Side-chain replacements in a nanobody against a CP12 domain-containing protein

The target was a CP12 domain-containing protein from unclassified Synechococcales, or possibly one domain of it: MSEYLYDPEQEPEEWQEPIYAETPSQARRDCARRAADYTEQNQAPVELVKTSKASNQSQKRYLCHFRGFKP

The starting binder was this nanobody, numbered sequentially along its chain: QVQLVESGGGVVQAGGSLRLSCAASGSNFSIVYMAWYRQAPGNVRRLVAAIRTSTGSTNYEDSVRGRFTISRDNAENTVSLQMNSLKPEDTAIYYCNVLAYSYDTEVQKASWGQGTQVTVSS

Every structure and every change in binding described here came from a computational prediction, and none was measured.

The first variant carried Val32Lys in the binder's CDR1, and against the starting sequence it was predicted to be a far poorer binder. Val32 had only grazed Ala36 on the target's helix, and with lysine there the binder could not be placed reliably. A long, charged side chain may have been hard to accommodate, though so faint a contact hardly explained so large a loss. The starting design remained the parent sequence, the one on which the next variant was built.

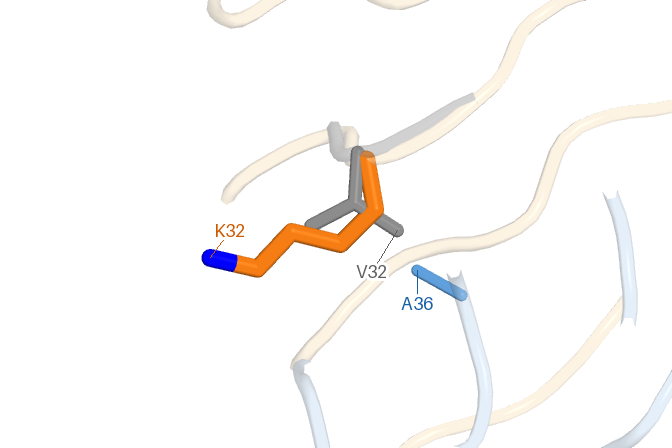
Val32Lys is shown near target Ala36 with the variant overlaid on the parent's pose, the old side chain in gray, the new one in orange and the target residue in blue. Only one of the repeated predictions is pictured each time, with dashes for its possible hydrogen bonds; the text goes by what most predictions agree on, which may be fewer bonds.

Swapping in Leu99Glu, in CDR3, left a much weaker predicted binder. Leu99 had rested against Ala36 and Thr39 of the target's helix, both of which offer methyl groups to a nonpolar neighbor. The variant had no dependable binding pose. Probably a carboxylate was costly to bury there, particularly with the target's acidic Glu40 and Glu47 in the vicinity. Leucine stayed.

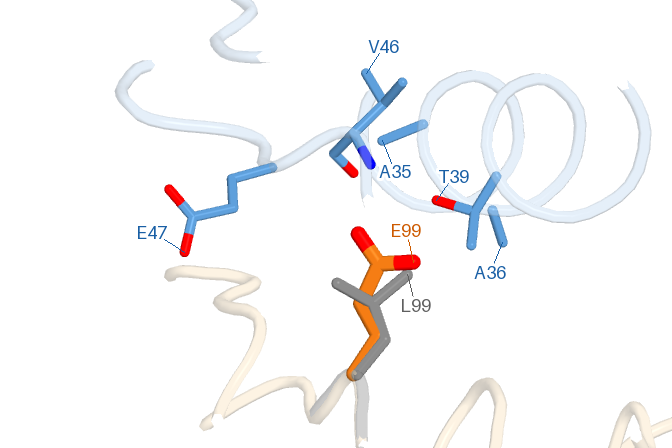
Leu99Glu is overlaid on the parent's pose beside target Ala35, Ala36, Thr39, Val46 and Glu47.

In this binder, the CDR3 replacement Gln108Leu boosted predicted binding. Glutamine had lain against target Ala32 and Leu48 and made a hydrogen bond to the backbone of Ala32. Leucine gave up that bond but kept the packing, added target Ala35, and preserved the main-chain hydrogen bond with Leu48. This spot between the target's helix and strand was lined with nonpolar side chains, so hydrophobic fit was apparently worth more than the polar bond. Leu108 entered the parent sequence.

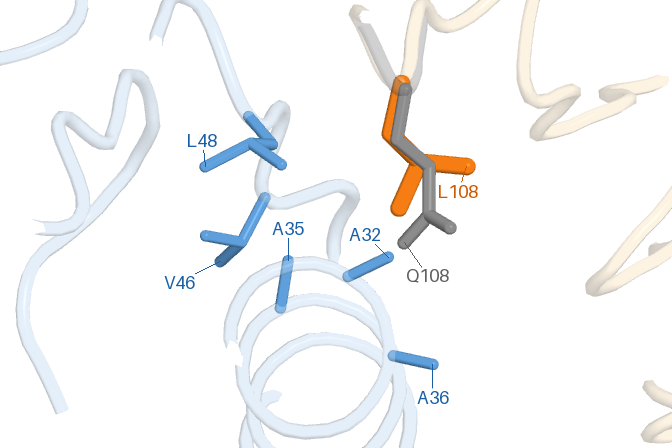
Gln108Leu is shown among target Ala32, Ala35, Ala36, Val46 and Leu48.

The next variant combined Ile31Pro and Tyr33Ile in CDR1, Ser57Arg in CDR2 and Lys109Arg in CDR3, which together seemed to enhance the modelled affinity. Where Tyr33 had covered target Thr39 and Glu40, isoleucine sat on Ala36 and Thr39, a less polar patch suited to an aliphatic side chain. Position 31 had no lasting contact before or after, and Arg57, like the serine, only brushed target Glu40. Arg109 lost the lysine's salt bridge to target Glu47 and stayed near the like charge of target Arg67.

Elsewhere, binder Arg52 gained packing against target Glu40, and the framework's Tyr37 traded a hydrogen bond to the backbone of target Gln43 for contact with Ala44 and Pro45. No single replacement could be credited, and all four were carried forward.

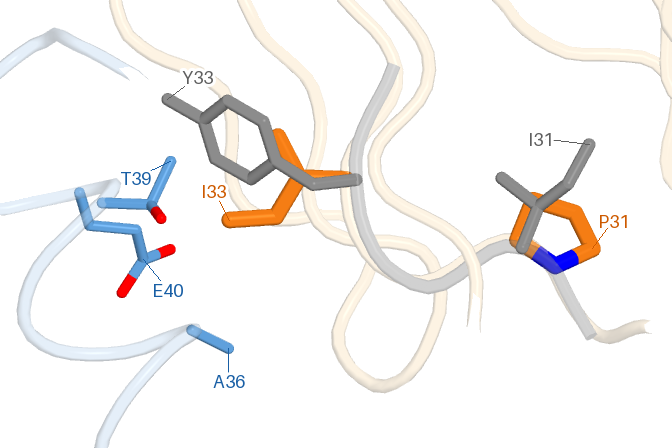
Tyr33Ile and Ile31Pro are shown with target Ala36, Thr39 and Glu40.

With Val32Ile, Ile33Leu, Arg52Lys and Tyr101Asn, spread over all three CDRs, the computed affinity was far lower than that of the parent sequence. Binder Arg52 had formed salt bridges with target Asp37 and Glu40. Along the same helix, binder Ile33 had met Ala36 and Thr39, Tyr101 had covered Ala32, and Val32 had just reached Ala36. No trustworthy pose emerged for the variant. Lysine may have spanned the acids less well than arginine's broad guanidinium group, but any of the four replacements could have contributed, and none was kept.

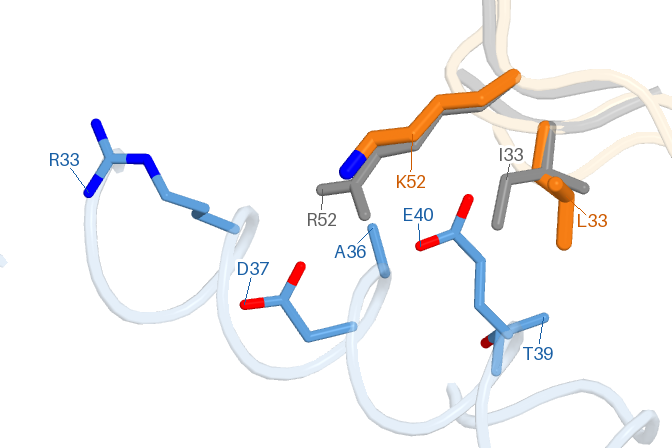
Arg52Lys and Ile33Leu are overlaid on the parent's pose beside target Arg33, Ala36, Asp37, Thr39 and Glu40.

A variant with Asn59Ser in CDR2 and Leu99Gln, Tyr101Ala and Glu106Tyr in CDR3 was predicted to bind the target much less tightly than the parent sequence. Ser59 lost the asparagine's faint touch on target Glu40 and Gln43, and Ala101 no longer reached target Ala32. Tyr106 lay against target Arg28 and Arg29 without the glutamate's salt bridge to Arg28. Gln99 kept contact with target Thr39 and added hydrogen bonds to it and to the backbone of Val46, while binder Leu108 picked up target Ala36. The new bonds may not have repaid the lost contacts and the cost of stripping water from an amide. The set was dropped.

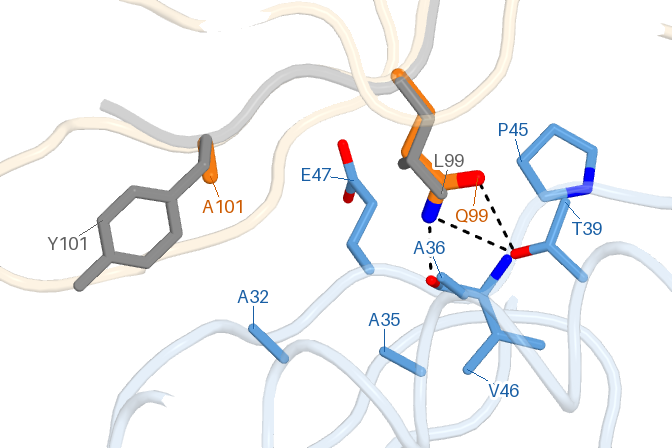
Leu99Gln and Tyr101Ala are shown with target Ala32, Ala35, Ala36, Thr39, Pro45, Val46 and Glu47.

Against the parent sequence, Thr58Ile in CDR2 together with Leu99Met, Thr105Asp and Glu106Tyr in CDR3 was predicted to give a better binder. Leu99 had touched target Thr39, whereas the longer, flexible methionine reached Pro45 and Glu47 at the start of the target's strand. Positions 58 and 105 made no persistent contact in either form. Tyr106 again leaned on target Arg28 without a salt bridge. Binder Leu108 gained target Ala36, and binder Arg109 was no longer close to target Arg67.

Methionine's reach and the eased repulsion were plausible contributors, though neither was isolated. Since Glu106Tyr had now appeared in both a loss and a gain, its own effect remained unclear. All four replacements joined the parent sequence.

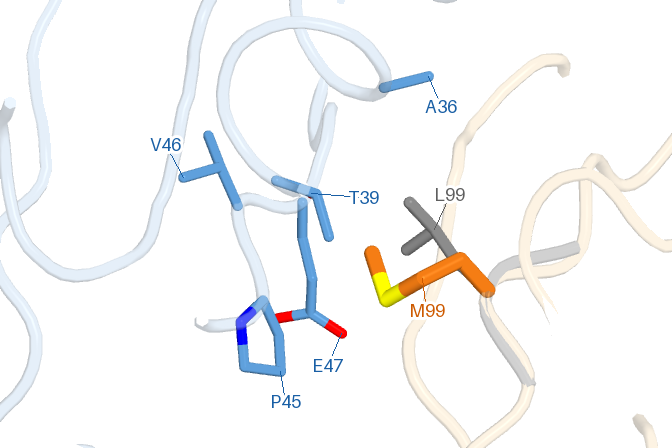
Leu99Met is shown with target Ala36, Thr39, Pro45, Val46 and Glu47.

Swapping in Leu108Tyr alone left a binder expected to be far weaker. Leucine had nestled among target Ala35, Ala36 and Leu48 while its backbone paired with that of Leu48. With tyrosine, no convincing arrangement of the complex was found, which suggested that the rigid ring was too large for the space. Leucine was retained.

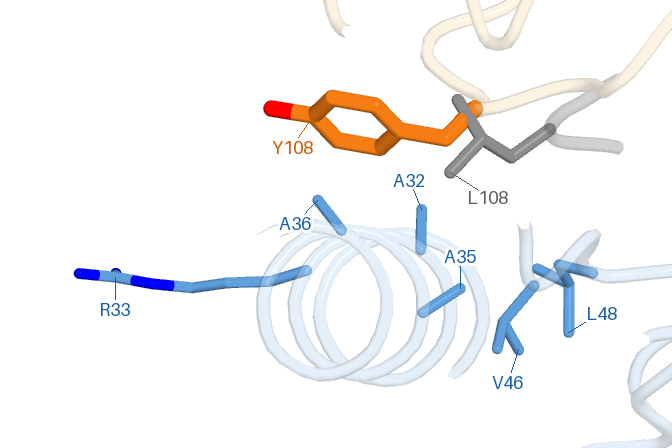
Leu108Tyr is shown with target Ala32, Arg33, Ala35, Ala36, Val46 and Leu48.

In CDR3, the combination of Tyr103Leu, Tyr106Asp, Leu108Asn and Arg109Lys reduced predicted binding. Asp106 restored a salt bridge with target Arg28, and binder Met99 gained contact with target Val46. Position 103 still had no stable partner, and position 109 still only skimmed target Glu47. Asn108 behaved like the original glutamine, holding on to target Leu48 and bonding to the backbone of Ala32, but losing Ala35 and Ala36. That lost nonpolar packing was a likely cause, although the other replacements could not be excluded. The parent sequence stood.

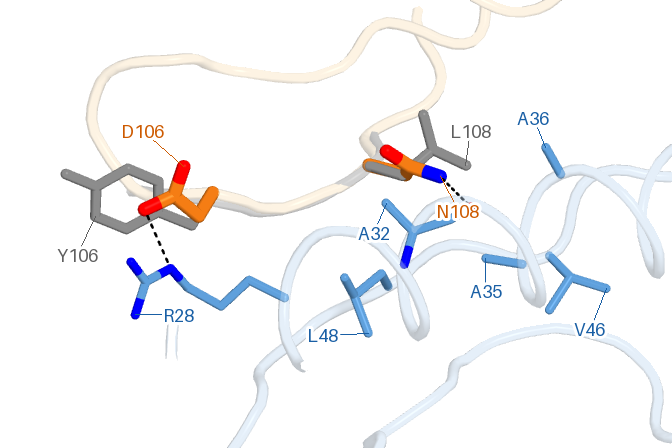
Leu108Asn and Tyr106Asp are shown with target Arg28, Ala32, Ala35, Ala36, Val46 and Leu48.

Leu108Ser on its own seemed to diminish the computed affinity greatly. Serine kept both the main-chain hydrogen bond and the contact with target Leu48, but it fell short of Ala35 and Ala36, and binder Tyr37 lost target Ala44. The inference was that backbone pairing was not enough here, and that the side chain also had to fill the space against the helix. Serine was not adopted.

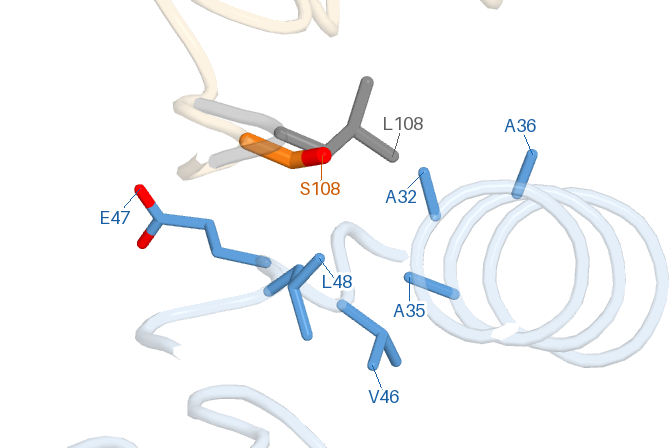
Leu108Ser is shown with target Ala32, Ala35, Ala36, Val46, Glu47 and Leu48.

For the variant with Ser30Arg in CDR1 and Met99Leu, Tyr106Glu and Val107Thr in CDR3, predicted affinity was much lower than the parent's. Ser30 had made no regular contact, while Met99 had lain on target Pro45 and Glu47, Tyr106 on target Arg28, and Val107 on target Val49. The variant's pose was too uncertain to read. Leu99 and Glu106 had both been compatible with a defined complex earlier, so the polar threonine facing a valine, the added arginine or the combination may have been responsible. None of these went forward.

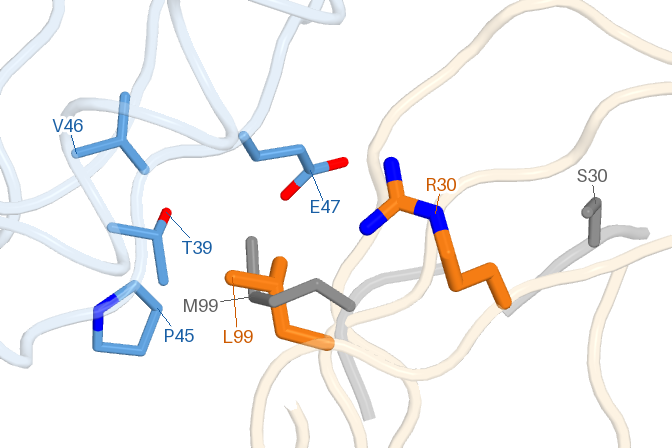
Met99Leu and Ser30Arg are shown with target Thr39, Pro45, Val46 and Glu47.

The complex with the CDR3 variant Ala110Trp was modelled as far less tight than that with the parent sequence. Tryptophan kept the alanine's packing against target Pro45 and Glu47 and its backbone hydrogen bond to Glu47. Binder Tyr37 lost target Ala44 and regained its bond to the backbone of Gln43. These small differences did not explain the result, though crowding by the large ring was a possibility. Alanine stayed.

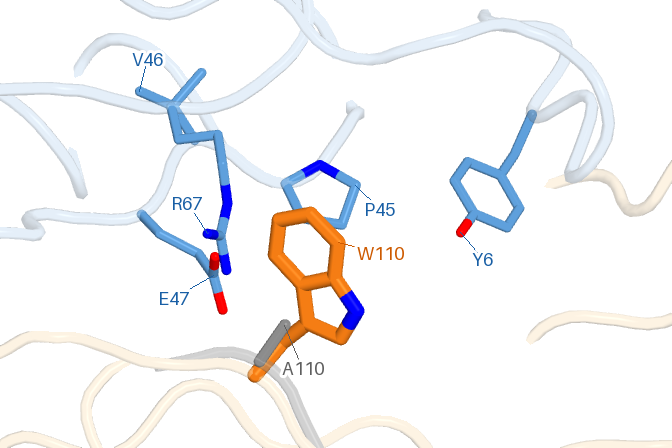
Ala110Trp is shown with target Tyr6, Pro45, Val46, Glu47 and Arg67.

Against the parent sequence, Ile33Leu, Asn59Leu, Tyr106Arg and Arg109Ile were predicted to make a far poorer binder. Ile33 had sat on target Ala36 and Thr39 and Tyr106 on target Arg28, whereas Asn59 and Arg109 had scarcely met target Glu40 and Glu47, respectively. The variant could not be positioned with confidence. Arg106 may have been repelled by target Arg28. Ile33Leu had also featured in an earlier large loss, but never by itself. The set was discarded.

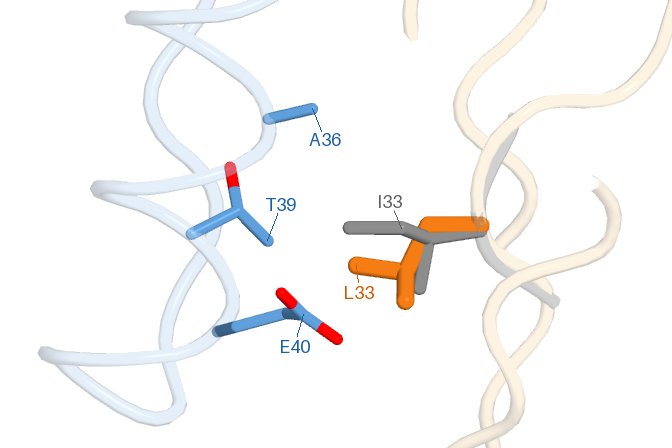
Ile33Leu is overlaid on the parent's pose beside target Ala36, Thr39 and Glu40.

Swapping in Ile33Lys, Arg57Lys, Tyr101Asp and Tyr106Gln left a much weaker predicted binder. In the parent sequence, Arg57 by now formed a salt bridge with target Glu40, and Ile33, Tyr101 and Tyr106 lay along the target's helix from Thr39 back to Arg28. No reliable pose remained. Putting charges at binder positions 33 and 101, opposite target Ala36 and Ala32, probably suited that nonpolar surface badly, but the four effects could not be separated. The parent sequence was unchanged.

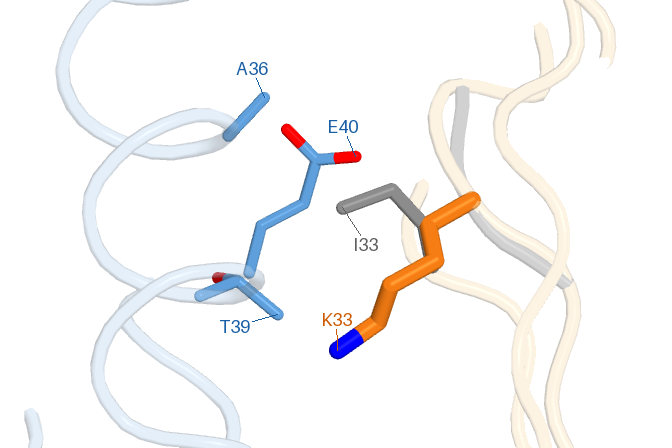
Ile33Lys is overlaid on the parent's pose beside target Ala36, Thr39 and Glu40.

Together, Val32Ile, Arg52Lys, Met99Leu and Leu108Phe sharply reduced modelled binding. Apart from Val32, with its glancing touch on target Ala36, these binder residues had been well engaged: Arg52 with target Asp37 and Glu40, Met99 with Pro45 and Glu47, and Leu108 with Ala35, Ala36 and Leu48. The variant gave no credible complex from which to tell the disruptions apart, and it was set aside.

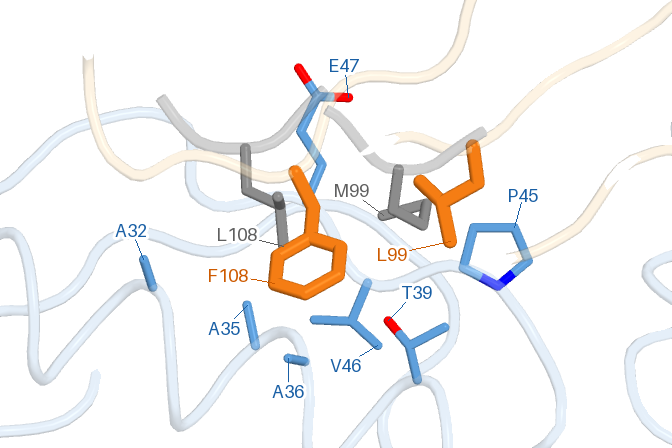
Leu108Phe and Met99Leu are shown with target Ala32, Ala35, Ala36, Thr39, Pro45, Val46 and Glu47.

Leu108Phe by itself seemed to diminish predicted affinity severely. The binder shifted on the target, and phenylalanine lay against target Thr39 and Pro45, giving up leucine's place by Ala35, Ala36 and Leu48 along with the main-chain hydrogen bond. Packing was also lost between binder Arg52 and target Glu40, binder Met99 and target Glu47, and binder Ala110 and target Pro45. As with tyrosine, an aromatic ring apparently did not fit, and leucine was kept.

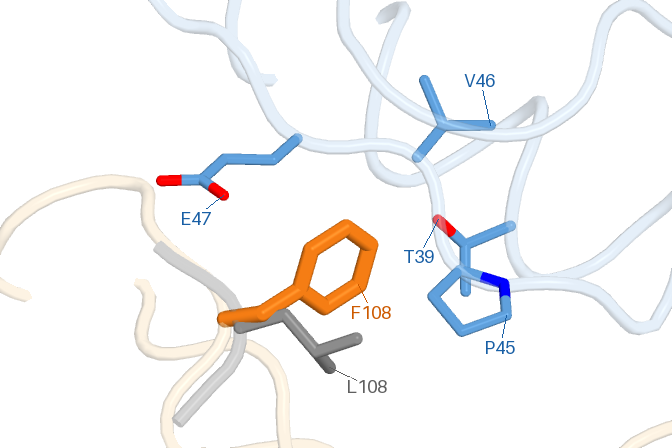
Leu108Phe is shown with the parent binder overlaid on the new pose, beside target Thr39, Pro45, Val46 and Glu47.

The best design overall, predicted to bind far better than the start, carried Ile31Pro, Tyr33Ile, Ser57Arg, Thr58Ile, Leu99Met, Thr105Asp, Glu106Tyr, Gln108Leu and Lys109Arg: QVQLVESGGGVVQAGGSLRLSCAASGSNFSPVIMAWYRQAPGNVRRLVAAIRTSTGRINYEDSVRGRFTISRDNAENTVSLQMNSLKPEDTAIYYCNVMAYSYDDYVLRASWGQGTQVTVSS

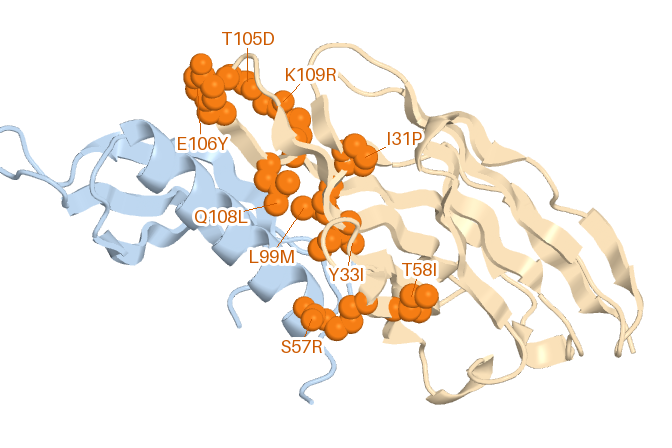
The whole final complex is shown with the target in pale blue, the binder in pale orange and the side chains that differ from the start as orange spheres.

What the predictions favored most clearly was a medium-sized aliphatic side chain at binder position 108, set against target Ala35, Ala36 and Leu48 with its backbone paired to the strand. Leucine there was the only gain traced to a single replacement, and smaller, polar or aromatic alternatives fared worse. Around it, the favored design covered the target's helix with Ile33, Tyr101 and Tyr106, and the stretch from Pro45 to Val49 with the nonpolar Met99, Val107 and a small Ala110. Binder Arg52 and Arg57 answered the helix's acidic patch at Asp37 and Glu40. Most of these preferences came from grouped replacements and were less certain.

The binder's framework, which was never varied, also carried part of the interface. Tyr37, Val44, Arg45, Leu47 and Trp112 lay on the target's loops, and Arg46 paired with target Glu3.

The predictions argued against lysine at binder position 32, glutamate at 99 and a bulky ring at 108 or 110. More broadly, they favored well-sized nonpolar packing at the center of this site over extra hydrogen bonds gained at its expense.